Interviewer: The target is UPF0102 protein KDB20_11150, from Microthrixaceae bacterium: MSTQRSTIGRDGETVAANWYLRAGYEIEARNWHCREGELDIVAHRIDERGVACVVVCEVKTRSSARFGSAAEAVTRSKQYKIRAATVRYLAQRDGGPCSIRFDVAVVDRSPHGYGVRVIEGAF

The starting nanobody, numbered sequentially like the target, is: QVKLEESGGGLVQAGGSLRLSCAASERLSSSAAMAWFRQAPGAEREFVAVIRLSSGSTYYADSVKGRFTISRDNAKVTVYLQMNNLKREDTAVYFCAVRLVRFRSNHEGGFPYWGQGTQVTVSS

This is the structural model for those sequences.
């Protein structure tokens, strides 16, 4: 099992993955690795026209007392690595034509649990 | 959320056989595949076998080819791993996993849902 990430039960990635499930997505990969980088969450849904939208989501966990979109933004270097890893991921994915969207999930850890805010199309 | 429950593990003598089962909590899509991975003490998790639920096509790690057979039930919610001619190196915790899209590689990251594992111990 899943003792691999010591905080799996309530960690930020699981919170973000649950957000996508509630929004009607399916999770197709988590913590996928290649030489170019790592993809935290890959999810998809079929839109009303039958076209698959594949979402690659970078998860950022932070203190709720700290704000600053620049401080929590995904750097251009990280964006490049995510895009490169996505190319590798899609080369192995046999799901037909799809659109790609890059999201950021900002997960705020507090004494009351986790909050999540998803920035769709963040980059 | 898909939940997976493995069963059938145990202690067996070298040369013997075991059959593992993995049940999914719900019916899966036609694109889904179910797989077995294993992890020996101190080792990284390794791929064992996979079956595409709709077509029944299978793929095996080289170390188990000819000895292990993965199969599925008609309802496509349970898969089985028949393990024959077991060897000491087959001793591991065996994990069931599911992926929901077709994917060429069997990298463990492409399987978002996992069971808790079942122990297989091959003696002498």
């Amino acid at each position: 099992m899943s003792t691999q990430r010591s905080t799996i039960g309530r960690d930020g990635e699981t919170v973000a993955a649950n957000w996508y499930l509630r929004a009607g997505y399916e999770i197709e990969a988590r913590n996928w690795h290649c030489r170019e980088g790592e993809l935290d969450i890959v999810a998809h849904r079929i839109d009303e026209r039958g076209v698959a939208c594949v979402v690659v989501c970078e998860v950022k966990t932070r203190s709720s007392a700290r704000f600053g979109s620049a401080a929590e933004a995904v750097t251009r270097s990280k964006q490049y690595k995510i895009r490169a890893a996505t190319v590798r991921y899609l080369a192995q994915r046999d799901g037909g034509p799809c659109s790609i969207r890059f999201d950021v999930a900002v997960v705020d850890r507090s004494p009351h649990g986790y909050g999540v805010r998803v920035i769709e199309g963040a980059f | 959320q898909v939940k997976l429950e493995e069963s059938g593990g145990g202690l067996v003598q070298a040369g013997g056989s075991l059959r593992l089962s993995c049940a999914a909590s719900e019916r899966l899509s036609s694109s889904a595949a179910m797989a077995w991975f294993r992890q020996a003490p101190g080792a990284e998790r390794e791929f064992v076998a996979v079956i595409r639920l709709s077509s029944g096509s299978t793929y095996y790690a080289d170390s188990v080819k000819g000895r292990f057979t993965i199969s599925r039930d008609n309802a496509k919610v349970t898969v089985y791993l028949q393990m024959n001619n077991l060897k000491r190196e087959d001793t591991a915790v065996y994990f069931c996993a599911v992926r929901l899209v077709r994917f060429r590689s069997n990298h463990e990251g492409g399987f978002p849902y996992w069971g808790q594992g079942t122990q297989v111990t091959v003696s002498s």

Designer: All structures and binding effects here are computed predictions, not laboratory measurements.

Interviewer: Rate the binder mutations Ala33Ser+Phe103Ala for affinity.

Designer: Negative, the predictions say, with no reliable pose. Ala33 in CDR1 has no lasting target contact, but Phe103 in CDR3 rests against the target's Trp32, Tyr89, Gln92 and Arg93. Removing that ring may leave a gap.

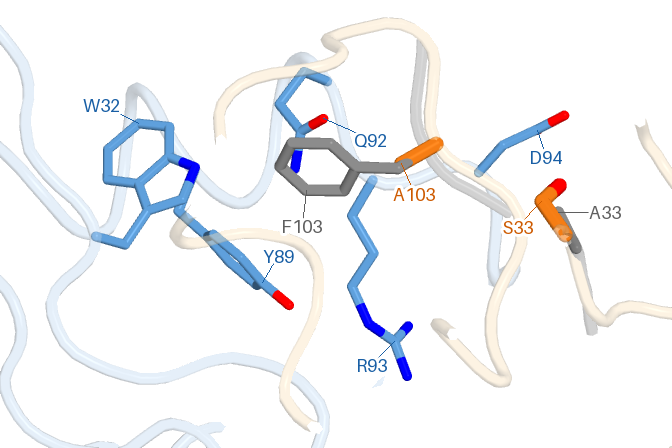
Phe103Ala and Ala33Ser, with target Trp32, Tyr89 and Gln92; close-ups show old side chains gray, new ones orange and target residues blue. Each close-up shows one of several predicted models, with close polar atoms joined by dashes; a bond that most other predictions lack is treated as absent in the text.

Interviewer: Does Leu100Asn+Ser105Gly, in CDR3, disrupt association?

Designer: No, predicted association is promoted, and this becomes the baseline. Leu100 only leans on target Glu26, whereas Asn100 also hydrogen-bonds to it. Gly105 gives up serine's bond to target Gln92. The pose shifts: Gly110 replaces Gly109 in bonding to target Arg30's backbone, and Pro112 gains contact with target Ala29 and Arg30. Neither mutation can be credited alone.

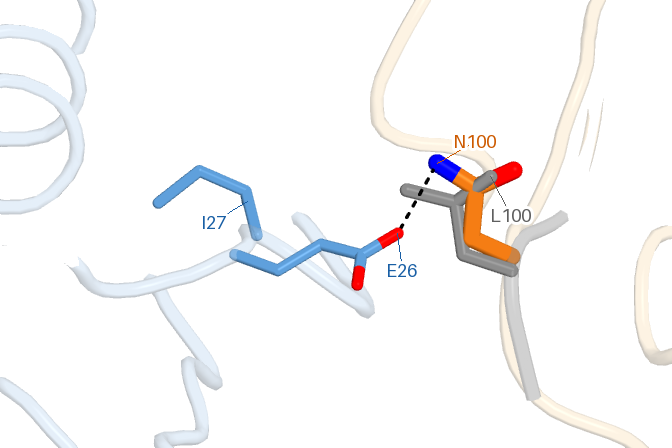
Leu100Asn beside target Glu26 and Ile27.

Interviewer: Say whether Arg104Gln+Pro112Leu+Tyr113Leu, also in CDR3, raises binding.

Designer: It doesn't; predicted binding falls sharply and the pose becomes uncertain. In the baseline, Arg104 bonds to the target backbone at Ala91, Gln92 and Arg93 and forms a salt bridge with Asp94, which neutral glutamine cannot do. Pro112 lies along the target's Ile27 to Arg30 strand, while Tyr113 just grazes target Leu21 and Ile27.

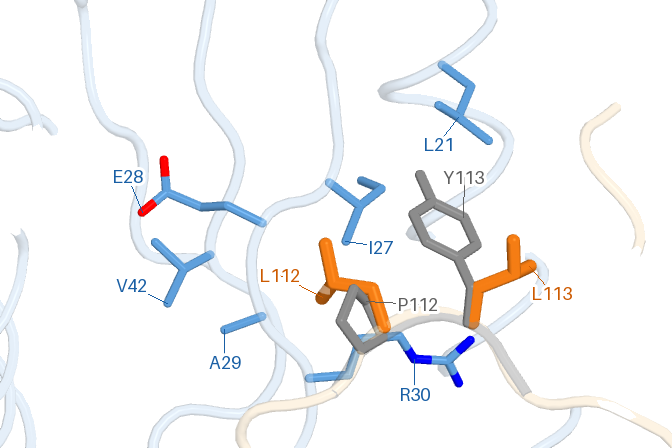
Pro112Leu and Tyr113Leu laid onto the baseline pose, near target Leu21 and Ile27 to Arg30.

Interviewer: Is Ser55Asp+Gly110Asn tolerated without loss of affinity?

Designer: No, much predicted affinity is lost, along with any dependable pose. Ser55 in CDR2 has no stable contact. Gly110 bonds to target Arg30's backbone, and a side chain may not fit in this arrangement of the loop.

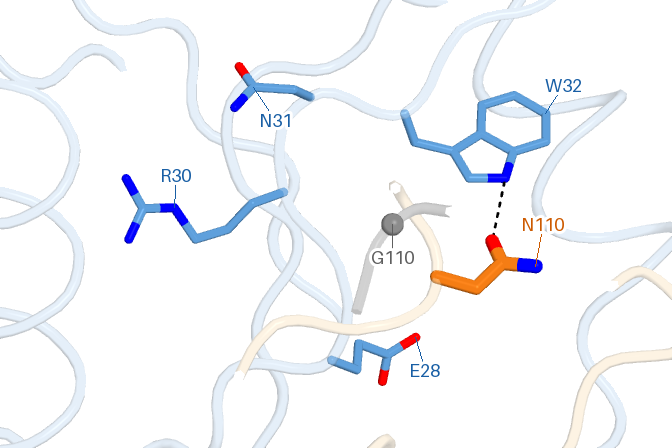
Gly110Asn near target Glu28, Arg30, Asn31 and Trp32.

Interviewer: How do you rate Arg102Glu+Gly110Tyr?

Designer: Strongly negative, most likely, with no settled pose. Arg102 in CDR3 lies against target Asp94 and pairs with its backbone, so glutamate could bring like charges together. Tyrosine may also crowd the space around Gly110.

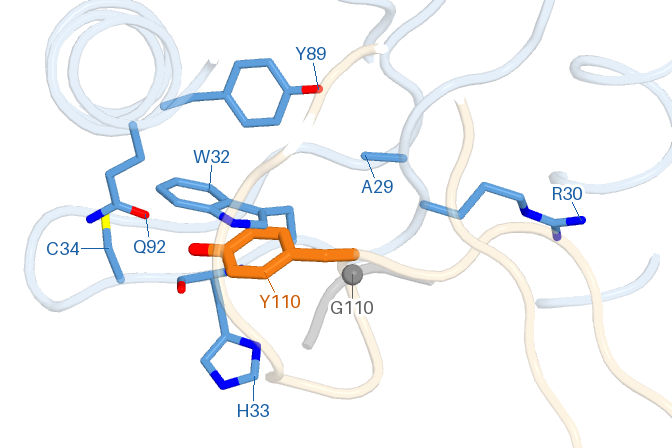
Gly110Tyr laid onto the baseline pose, near target Arg30, Trp32, Tyr89 and Gln92.

Interviewer: Does Asn100Gln+Phe103Tyr disrupt association?

Designer: Yes, predicted association is weakened. The longer Gln100 loses the bond to target Glu26 and scarcely reaches it. Tyr103 stays against target Trp32 and Tyr89 and adds a hydrogen bond to Tyr89, but loses Gln92 and Arg93. The new bond apparently doesn't cover the losses.

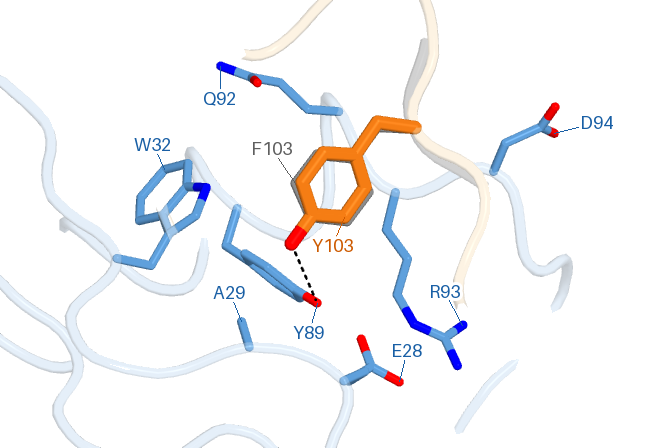
Phe103Tyr among target Trp32, Tyr89, Gln92 and Arg93.

Interviewer: Does Arg104Lys+His107Leu+Pro112Ile raise binding?

Designer: It doesn't; modelled binding drops steeply, leaving no trustworthy pose. Lysine keeps Arg104's charge but offers fewer hydrogen-bonding groups. Leucine cannot reproduce the bond from CDR3's His107 to target Gln92, and isoleucine lacks Pro112's backbone-restraining ring. Any of these could matter.

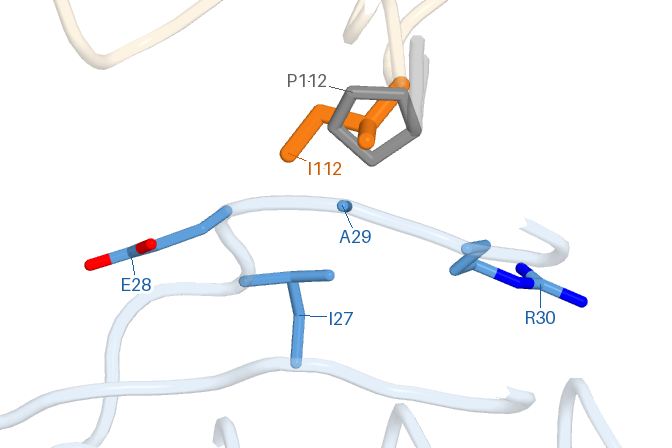
Pro112Ile beside target Ile27 to Arg30.

Interviewer: Is Arg104Ser+Gly109Asp+Pro112Ala tolerated?

Designer: No, the predicted loss is large and the pose unresolved. Serine is probably too short for Arg104's reach, and alanine offers the target strand less surface than proline. Gly109, which only brushes target Trp32, acquires both bulk and charge.

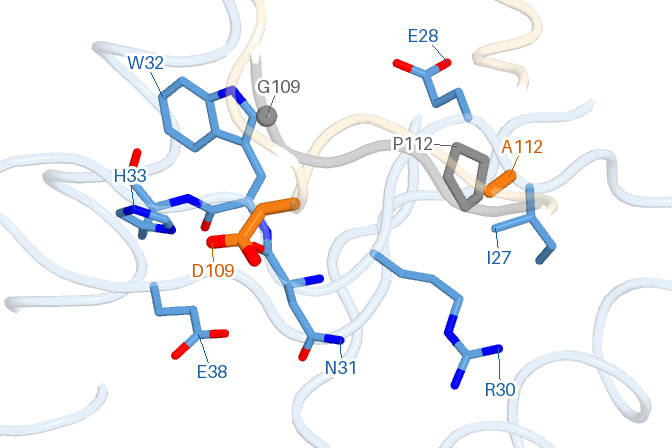
Pro112Ala and Gly109Asp laid onto the baseline pose, near target Ile27, Glu28, Arg30 and Trp32.

Interviewer: Rate Asn100Leu+Phe103Ala+Gly110Asn.

Designer: Strongly positive, by prediction, and it is the new baseline. Leu100 still touches target Glu26 without the hydrogen bond, and Ala103 retains only faint contact with target Gln92 and Asp94. Asn110 now hydrogen-bonds to target Trp32 and Gln92, both former partners of Phe103. As the pose shifts, Gly109 recovers the backbone bond to target Arg30, and His107 settles against target His33.

Phe103Ala and Gly110Asn each appeared in a losing candidate earlier. My inference is that removing the ring makes room for the asparagine, although no candidate isolates that pair.

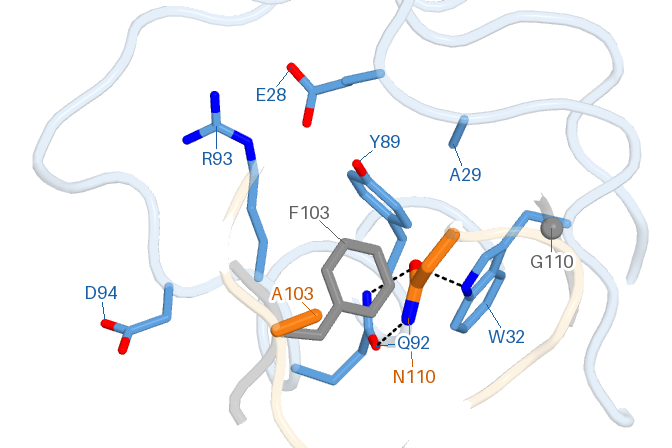
Gly110Asn and Phe103Ala near target Trp32, Tyr89 and Gln92.

Interviewer: Does Arg104Ile+Tyr113Arg disrupt association?

Designer: Yes, severely in the prediction, and no clear pose emerges. Isoleucine cannot supply Arg104's side-chain bond to the backbone of Ala91 in the target helix. Arg113 would also bring charge near the target's nonpolar Leu21 and Ile27.

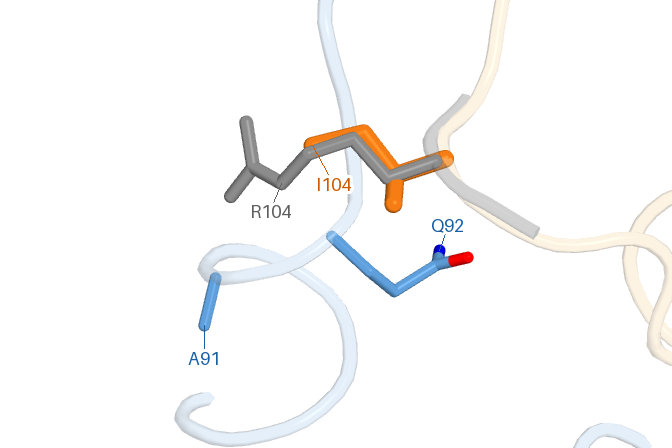
Arg104Ile laid onto the baseline pose, beside target Ala91 and Gln92.

Interviewer: Say whether Arg102Gln+Arg104Asn raises binding.

Designer: It doesn't; it lowers predicted binding greatly. Position 102 trades its backbone bond with target Asp94 for one with Glu28, and 104 leaves target Ala91 and Gln92 for His33. Pro112 loses target Ala29 and Arg30. This suggests the arginines help hold the loop in place.

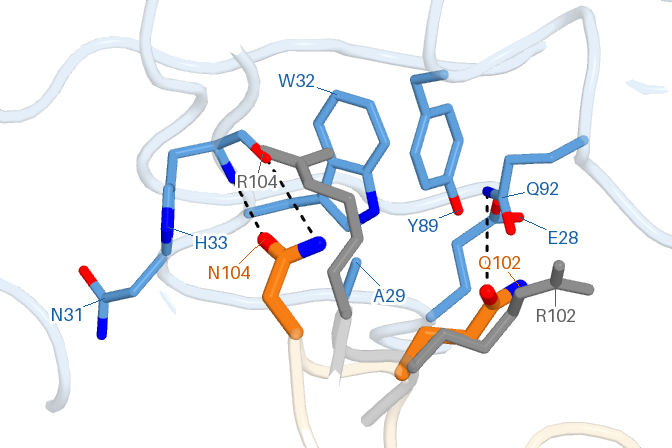
Arg102Gln and Arg104Asn, with the old binder laid onto the new pose, near target Glu28, His33 and Gln92.

Interviewer: Is affinity preserved with His107Ser+Asn110Met+Pro112Met?

Designer: No, computed affinity falls heavily, without a credible pose. His107 sits against target Trp32 and His33 and bonds to His33's backbone, a span serine probably cannot match. Methionine lacks both Asn110's hydrogen-bonding amide and Pro112's rigidity.

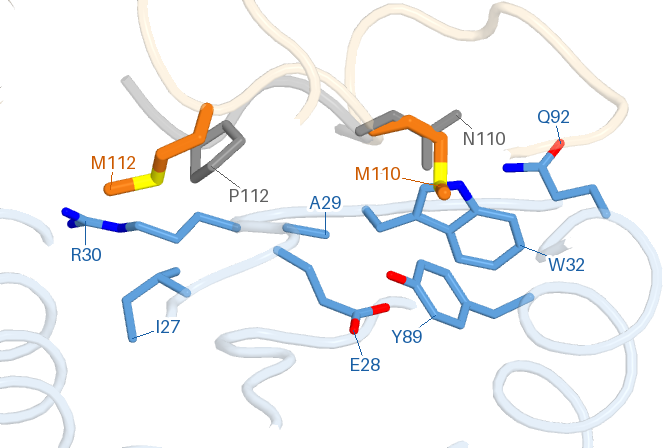
Asn110Met and Pro112Met near target Ile27 to Arg30, Trp32 and Gln92.

Interviewer: What is your rating for Asn110Asp+Tyr113Arg?

Designer: Very negative, most likely, and the pose is undetermined. Aspartate has asparagine's shape, but is charged and cannot donate a side-chain hydrogen bond, which may matter beside target Trp32 and Gln92. Tyr113Arg also appeared in an earlier large loss, so it could be responsible too.

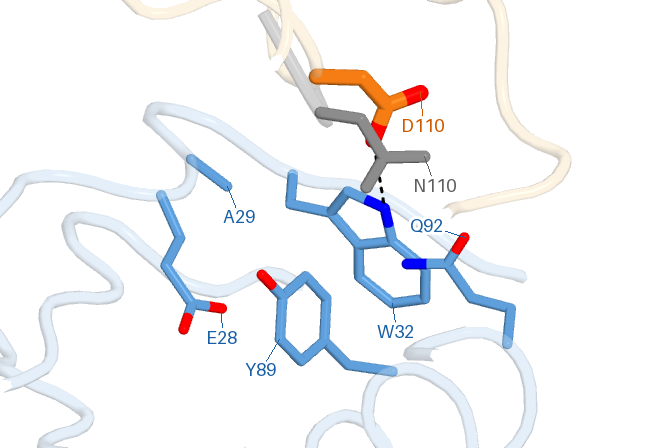
Asn110Asp near target Trp32, Tyr89 and Gln92.

Interviewer: Does Gly109Ala+Pro112Ser disrupt association?

Designer: Yes, predicted association suffers badly, with no firm pose. Gly109's backbone bond to target Arg30 may need a conformation that glycine adopts most easily. Serine replaces Pro112's ring against the target strand with something polar and more flexible.

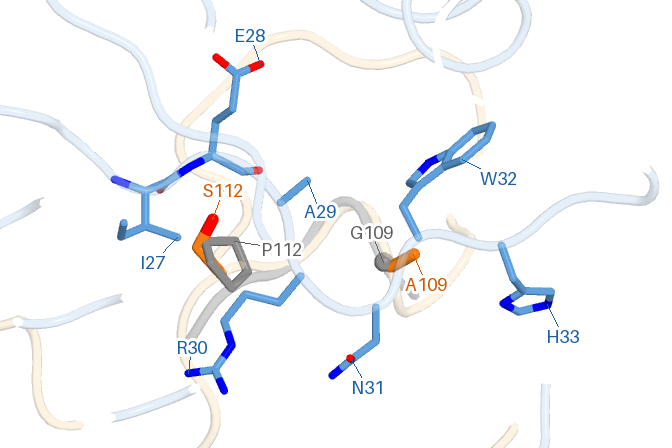
Pro112Ser and Gly109Ala laid onto the baseline pose, along target Ile27 to His33.

Interviewer: Is binding raised by Arg102Thr+Asn110Arg?

Designer: No, it is expected to fall a long way, and the binder's placement is unclear. Threonine shortens the side chain beside target Asp94 and removes its complementary charge. Arginine may be too long for Asn110's place between target Trp32 and Gln92.

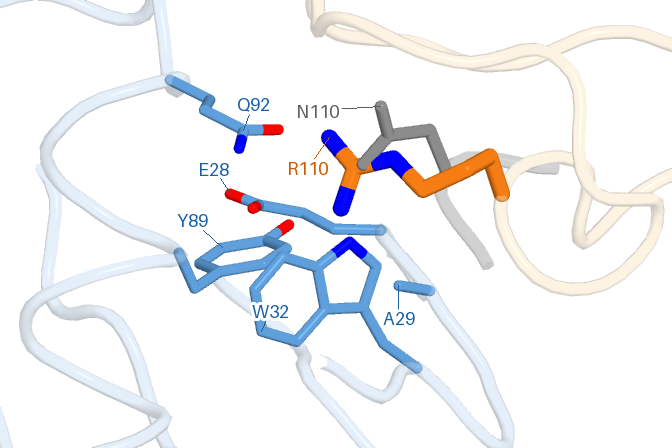
Asn110Arg near target Trp32, Tyr89 and Gln92.

Interviewer: Is Ala33Ser+Gly105Thr tolerated?

Designer: Yes, and predicted affinity even improves, so this becomes the baseline. Gly105 has no lasting contact, whereas Thr105 both hydrogen-bonds to target Gln92 and rests against it. Arg104 also closes on Gln92, though Pro112 loses target Arg30. Ser33 stays off the interface, so threonine is the likelier contributor, though it isn't tested alone.

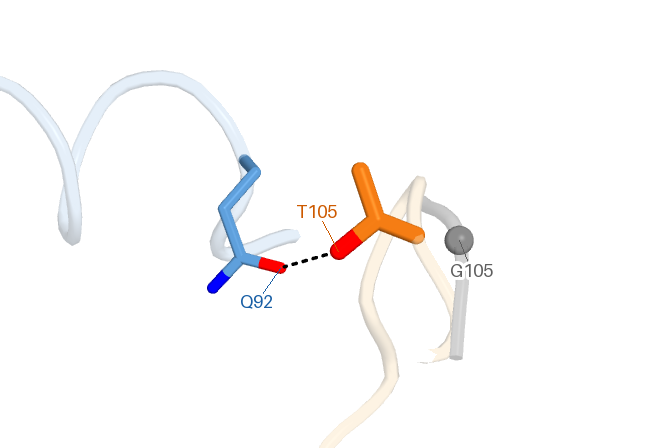
Gly105Thr beside target Gln92.

Interviewer: Rate Thr105Gln+Asn110Val+Pro112Asn.

Designer: Heavily negative in the prediction, with no convincing pose. Glutamine may overshoot Thr105's contact with target Gln92, valine cannot make Asn110's side-chain bonds, and asparagine removes the proline ring from target Ile27 and Glu28.

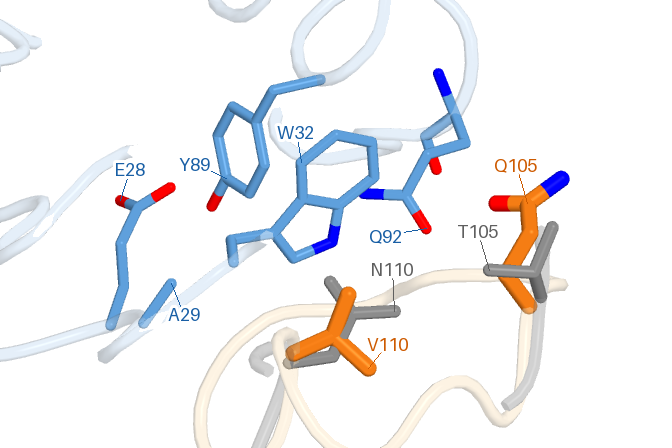
Asn110Val and Thr105Gln laid onto the baseline pose, near target Trp32 and Gln92.

Interviewer: Which design comes out best overall?

Designer: The one carrying Ala33Ser+Phe103Ala+Ser105Thr+Gly110Asn relative to the start. It is predicted to bind far better, with a confidently modelled interface: QVKLEESGGGLVQAGGSLRLSCAASERLSSSASMAWFRQAPGAEREFVAVIRLSSGSTYYADSVKGRFTISRDNAKVTVYLQMNNLKREDTAVYFCAVRLVRARTNHEGNFPYWGQGTQVTVSS

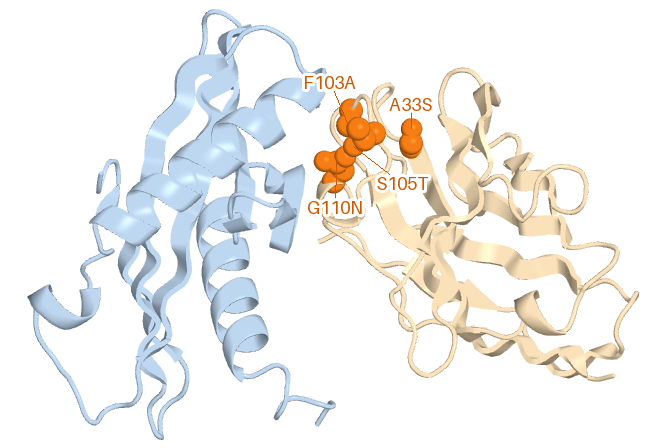
The final complex, with the target pale blue, the binder pale orange and side chains that differ from the start as orange spheres.

Interviewer: What does this target want from a binder?

Designer: The predictions favor a CDR3 that joins the target's Glu26 to His33 stretch with the helix end and loop at Ala91 to Asp94. Target Gln92 is central, bonding to the binder's Thr105, Asn110 and Arg104 backbone. That suggests a small hydroxyl side chain at 105 and a short neutral amide at 110, with a small residue at 103 to make room.

They also favor Arg104 for the target's backbone and Asp94, Arg102 beside Asp94, and His107 against target Trp32 and His33. Gly109 supplies a backbone bond to target Arg30, while Leu100, Val101 and Pro112 lay nonpolar surface along target Glu26 to Glu28.

They disfavor replacing either arginine, His107, Gly109, Pro112 or Tyr113, and putting charged, bulky or nonpolar side chains at 110. Those mutations always came with others, so each warning is provisional.